A binder for the FAD assembly factor SdhE of Pseudomonadota faced a chemically mixed site. Helices and loops presented aromatic and aliphatic side chains among charged groups and exposed backbone. Covering the nonpolar surface could repay the loss of water, but any polar group buried along with it would need a new partner.

The target sequence was: MTGDAELETRRKRLLYRSVYRGNKENDILLGQFAQAHIEGFGALELDQYERLLNTSDNDIFDWITGKADVPPEADTPVLRQLLAFKVRF

The starting design, a 92-residue minibinder, was: PLRSLKDLSDADRAAIEKALSEDSKEARKAFRRVIRKLLKAAGIKSKKKIKKKVKQAEKYLKELRKAAKQGYSENLGNVAIFGYLRQLRRPQ

Every structure described here, and every gain, loss or tie, was computed rather than measured. At each step a script mutated the baseline, meaning the best binder so far.

Step 1 made F82Y in helix 4, where the phenylalanine rested against target T65. The variant was predicted to associate with SdhE more readily than the starting design, and it became the baseline. The tyrosine reached target I64 as well as T65, and binder R86 gained contact with target A84. The hydroxyl probably extended the ring's reach while preserving its fit.

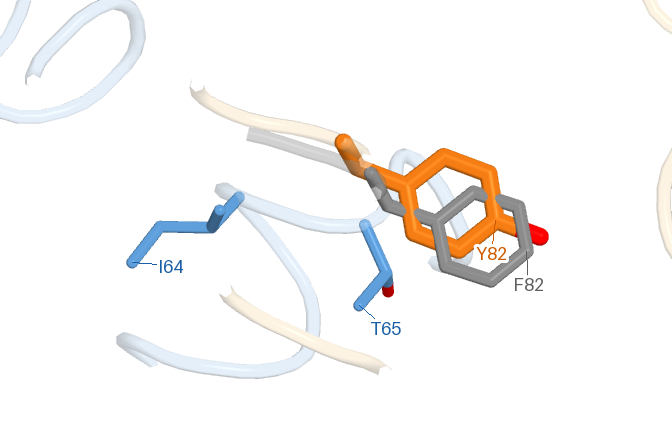
F82Y beside target I64 and T65, with the old side chain gray, the new one orange and target residues blue. Only one of the repeated predictions is pictured each time, with dashes for its possible hydrogen bonds; the text counts only contacts that most of the models share.

Step 2 made S4G at a loop position with no lasting target contact. The result was modelled as a looser binder than the baseline and was set aside. Glycine also stayed clear of the target, although binder Y72 and N75 gained contacts with target K24 and F61, respectively. These contacts did not explain the loss.

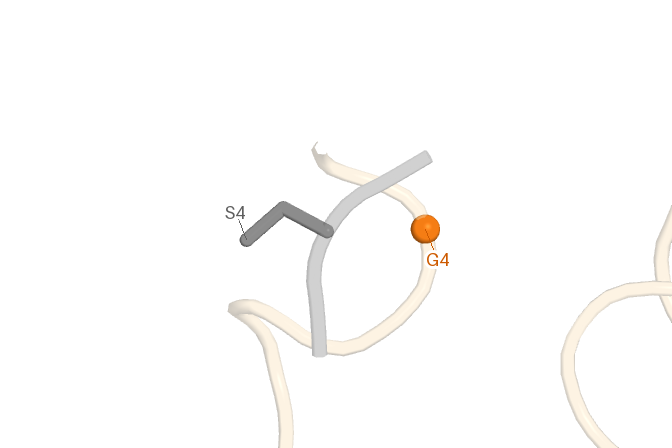
S4G, with no target residue near enough to be drawn.

Step 3 made A67I in helix 3, where alanine lay against target F89. Predicted binding fell far short of the baseline, and the mutation was dropped. The complex could not be modelled reliably, perhaps because a branched side chain would not fit where a methyl group had met the ring.

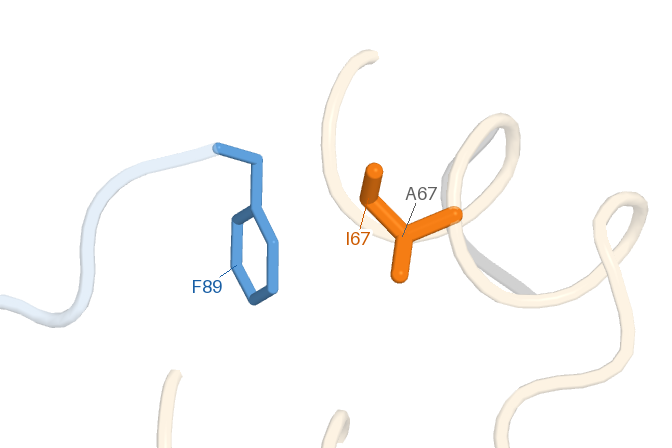
A67I beside target F89.

Step 4 made S73E, replacing a loop serine that touched and hydrogen-bonded to target E25. The mutation sharply decreased predicted affinity and was rejected. No dependable binding geometry emerged. A hydrogen-bond donor had become a carboxylate next to another carboxylate, making repulsion a likely cause.

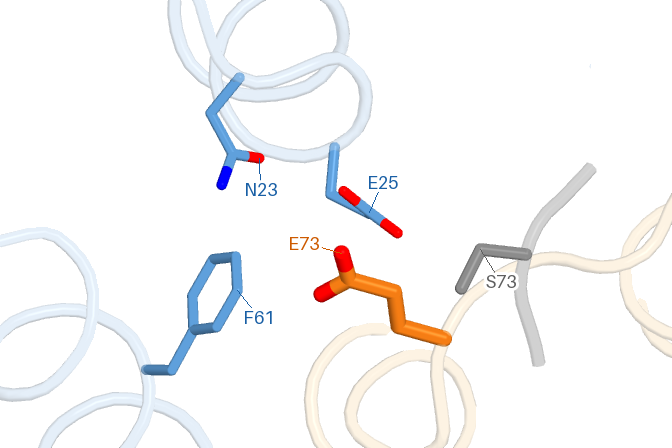
S73E overlaid on the baseline pose, with target N23, E25 and F61.

Step 5 made R86I in helix 4. The arginine hydrogen-bonded to the backbone of target W63 and I64 and lay against target I64, L83 and A84. The variant was expected to associate far less readily than the baseline, so arginine stayed. Its placement was uncertain, plausibly because an isoleucine side chain had nothing to donate to backbone carbonyls.

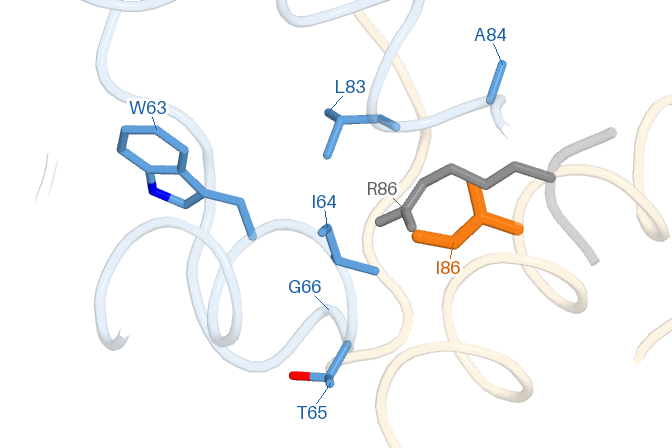
R86I among target W63, I64, T65, G66, L83 and A84.

Step 6 combined L2I, G71D, S73G and G83I. Binder L2 touched target L83, the backbone of G71 bonded to target K24, S73 bonded to target E25, and G83 grazed target I64, L83, A84 and F85. The combination gave a looser predicted binder and was discarded. I2 reached target V70, R80 and L83, I83 met target I64, A84 and F85, and D71 kept the backbone bond, but G73 lost the serine's hydrogen bond. Binder A80 shifted from target V87 to F89, while binder Y84 and R86 lost their packing against target K86 and I64, respectively. The added bulk may have unsettled its neighbours, though no single mutation could be blamed.

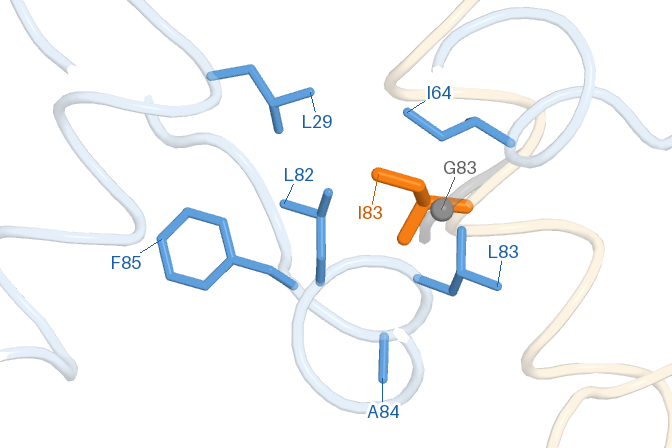
G83I among target L29, I64, L82, L83, A84 and F85.

Step 7 made A80H in helix 4, where alanine sat against target V87. Modelled binding greatly underperformed the baseline, and alanine was retained. No trustworthy complex was obtained, suggesting that a polar ring was a poor match for this close, nonpolar contact.

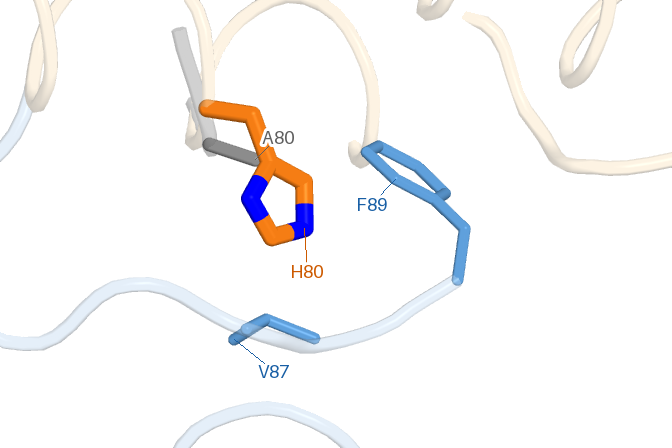
A80H beside target V87 and F89.

Step 8 made Y60L in helix 3. The tyrosine lay along target K86 and hydrogen-bonded to the backbone of target V87. Introducing leucine greatly decreased computed affinity, and the baseline stood. The binder could not be placed with confidence, probably because both the flat ring and its hydroxyl were gone.

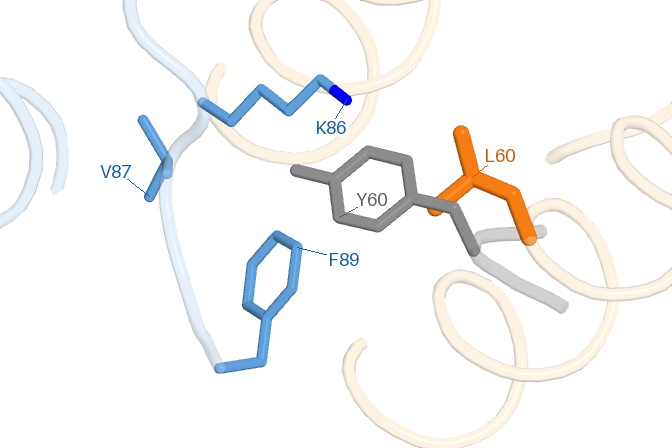
Y60L beside target K86, V87 and F89.

Step 9 made Y60W, replacing the same partner of target K86 and V87. This variant was predicted to associate far less readily than the baseline and was dropped. Its binding geometry was also unresolved. Aromatic character alone seemed insufficient, and the two substitutions together pointed to tyrosine's shape and the position of its hydroxyl.

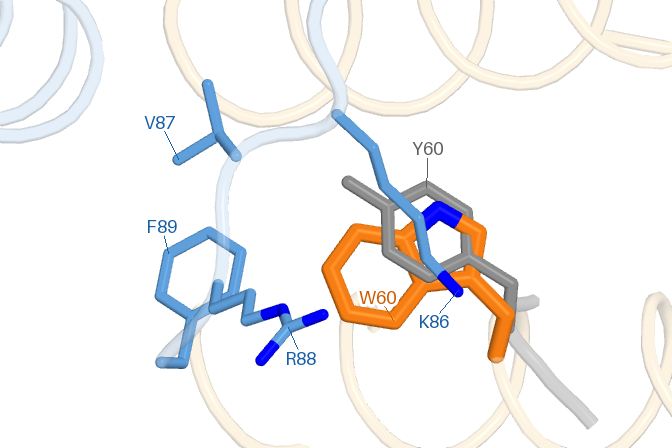
Y60W beside target K86, V87, R88 and F89.

Step 10 made L64F in helix 3, where leucine contacted target F89. The result was a far looser binder in the calculation and was not kept. No reliable contacts could be assigned, but a larger, rigid ring may have crowded the target's phenylalanine.

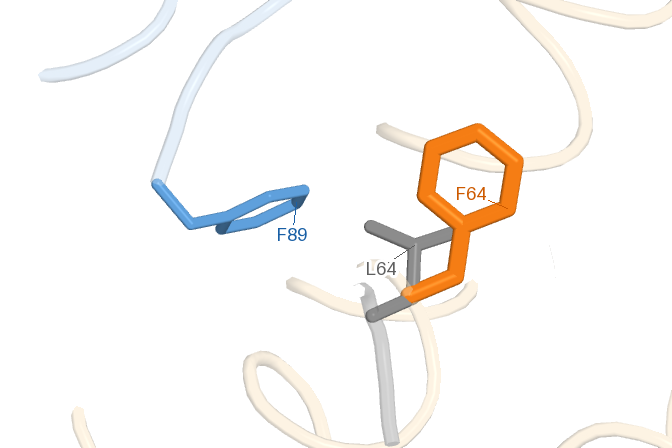
L64F beside target F89.

Step 11 combined K59E, Y72K, N78P and R86A. Binder K59 had no persistent partner, Y72 touched target I28 and F89, N78 brushed target T65, and R86 bonded to the backbone of target W63 and I64. Predicted binding lagged far behind the baseline, and the set was rejected. The model gave no credible arrangement. Removing the aromatic contact, putting proline in a helix and losing the arginine's bonds could each have contributed.

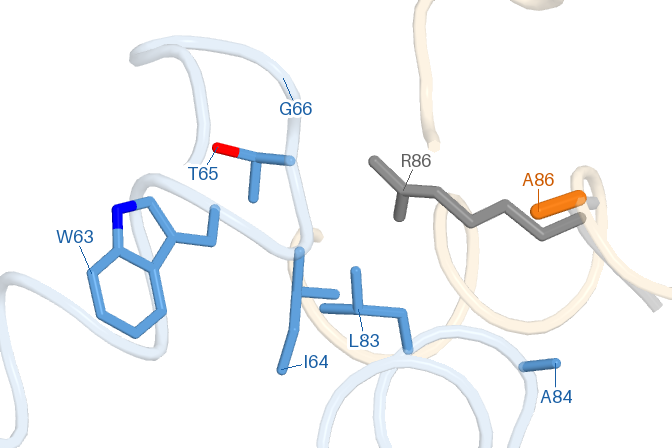
R86A among target W63, I64, T65, G66, L83 and A84.

Step 12 combined L2K, K6L, L76R and R90S. Binder L2 touched target L83, and L76 nestled against target E25, I28 and F89, while K6 and R90 only skimmed target D69 and A84, respectively. The mutations steeply lowered predicted affinity and were discarded. The binder's position became uncertain. Burying a charge at position 76 was a plausible cause, but it was not tested alone.

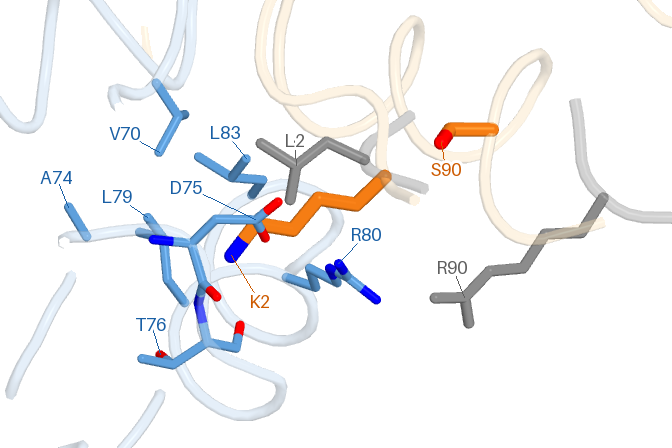
L2K and R90S overlaid on the baseline pose, with target V70, A74, D75, T76, L79, R80 and L83.

Step 13 made L5I in a loop, where leucine lightly touched target I64 and T65. The variant was predicted to associate more readily than the baseline and replaced it. Isoleucine made the same faint contacts. Elsewhere, binder K6 met target G66, binder Q87 hydrogen-bonded to the backbone of target A84, and binder L2 left target L83. The benefit was probably indirect, arising from a small change in how the binder sat.

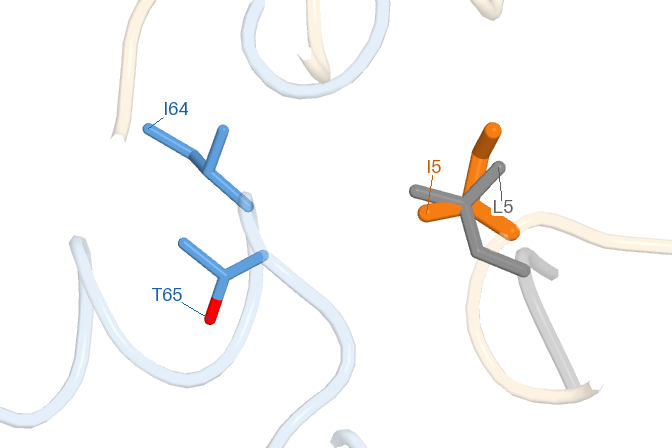
L5I beside target I64 and T65.

Step 14 combined Q70K, N75R, N78R and V79M. Binder Q70 had no regular partner, N75 grazed target E25 and F61, N78 grazed target T65, and V79 lay against target F61, I64 and T65. The result was a tighter predicted binder, and all four mutations entered the baseline. R75, R78 and M79 all contacted target F61. R75 also touched target E25 and hydrogen-bonded to target N58, while M79 reached target E25 and I64. K70 remained unengaged, and binder Y82 lost contact with target I64. Longer side chains probably enclosed F61 better, with positive charge suiting the acidic surroundings, but their contributions could not be separated.

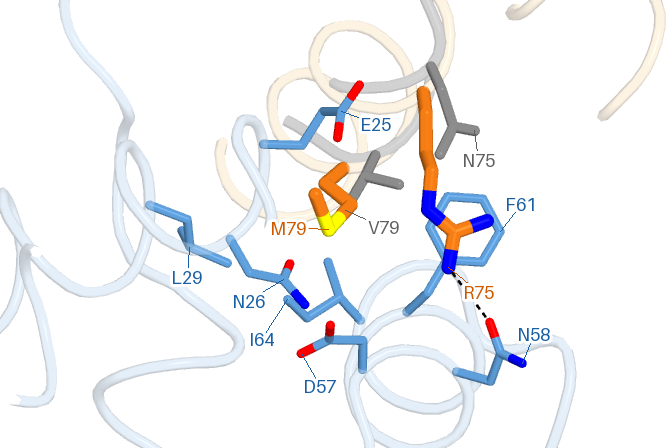
V79M and N75R among target E25, N26, L29, D57, N58, F61 and I64.

Step 15 combined L2F, R3Y, K6R and L64I. Binder L2 and R3 lacked stable contacts, K6 formed a salt bridge with target D69, and L64 touched target F89. Predicted binding roughly paralleled that of the baseline, which was retained. F2 brushed target A84, Y3 hydrogen-bonded to target D75 and R80, R6 preserved the salt bridge, and I64 still met target F89. Binder Y60 and M79 also gained contacts with target F89 and L29, respectively. The extra contacts apparently added little or were offset by other costs.

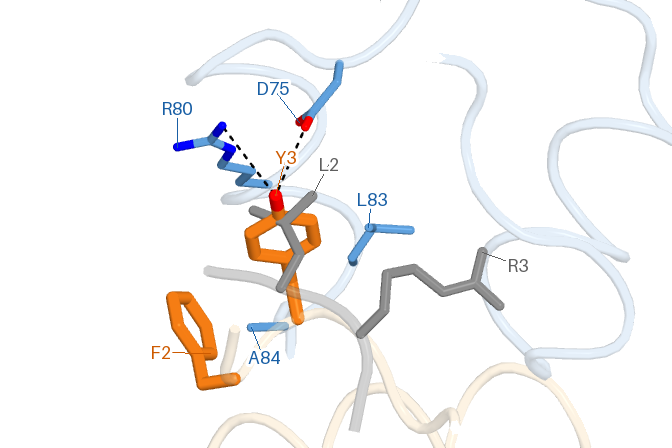
R3Y and L2F beside target D75, R80, L83 and A84, with the baseline binder overlaid on the new pose.

Step 16 made R86D. The arginine by then hydrogen-bonded to the backbone of target W63, I64 and L83. Introducing aspartate greatly decreased expected affinity, and the mutation was rejected. D86 held no lasting contact. Binder M79 exchanged target E25 for L29, A80 lost target V87, and I5 gained target T65. A short, negative side chain was presumably unable to serve the carbonyls that arginine had bridged.

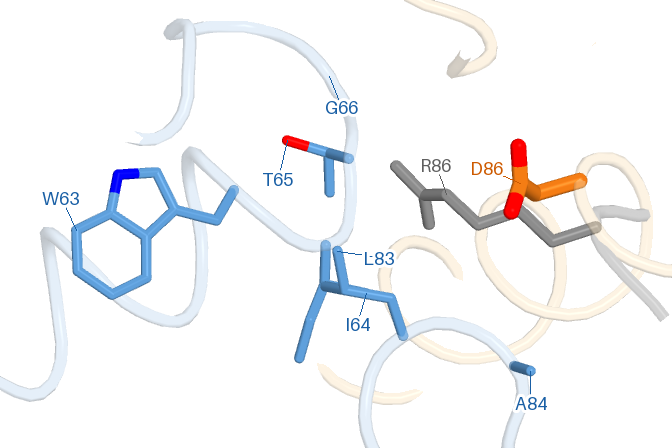
R86D with target W63, I64, T65, G66, L83 and A84.

Step 17 made R13L in helix 1, where arginine hydrogen-bonded to the backbone of target T65. The variant was modelled as associating far less readily than the baseline and was dropped. Leucine found no steady partner, although binder L2 regained target L83. The lost backbone bond was the likeliest explanation.

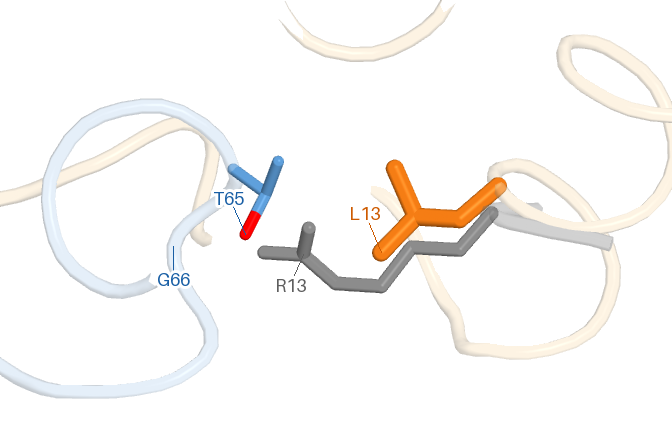
R13L with target T65 and G66.

Step 18 made E63L in helix 3, where glutamate hydrogen-bonded to the backbone of target F89. The result was a far looser predicted binder and was set aside. Leucine rested against that phenylalanine, and binder L2 and S4 gained contacts with target D75 and D69, respectively. However, binder Y60 and A80 lost their links to target V87, and M79 lost target E25. The glutamate had probably helped to hold the target's tail in a way that nonpolar contact could not.

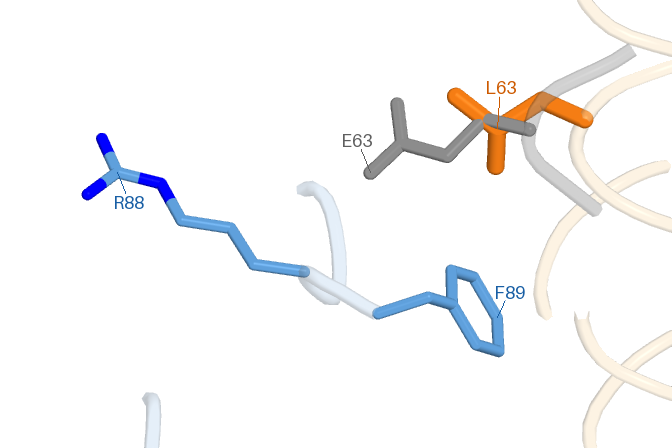
E63L beside target R88 and F89.

The best design was the baseline reached in step 14. It carried L5I, Q70K, N75R, N78R, V79M and F82Y, had a confidently modelled interface, and was predicted to bind far better than the start.

Its sequence was: PLRSIKDLSDADRAAIEKALSEDSKEARKAFRRVIRKLLKAAGIKSKKKIKKKVKQAEKYLKELRKAAKKGYSERLGRMAIYGYLRQLRRPQ

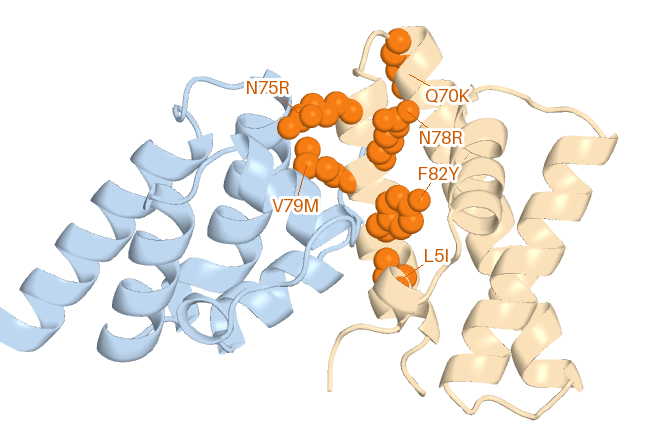
The final complex, with the target pale blue, the binder pale orange and the side chains that differ from the start as orange spheres.

Taken together, the predictions favored a binder that satisfied SdhE's exposed backbone. That meant arginine at binder position 86 for target W63, I64 and L83, arginine at 13 for target T65, tyrosine at 60 for target V87, and glutamate at 63 for target F89. Around the side chains of target I28, V87 and F89, they favored a close nonpolar fit, with alanine at binder positions 67 and 80, an aliphatic residue at 64 and, on less direct evidence, Y72 and L76.

They also favored tyrosine at binder position 82 and isoleucine at 5 near target T65, serine at 73 beside target E25, and, as a group, the long side chains of binder R75, R78 and M79 around target F61. They argued against adding bulk beside the target's tail, placing an acid next to target E25 or the backbone carbonyls, and trading a hydrogen bond to the target's backbone for a hydrophobic side chain.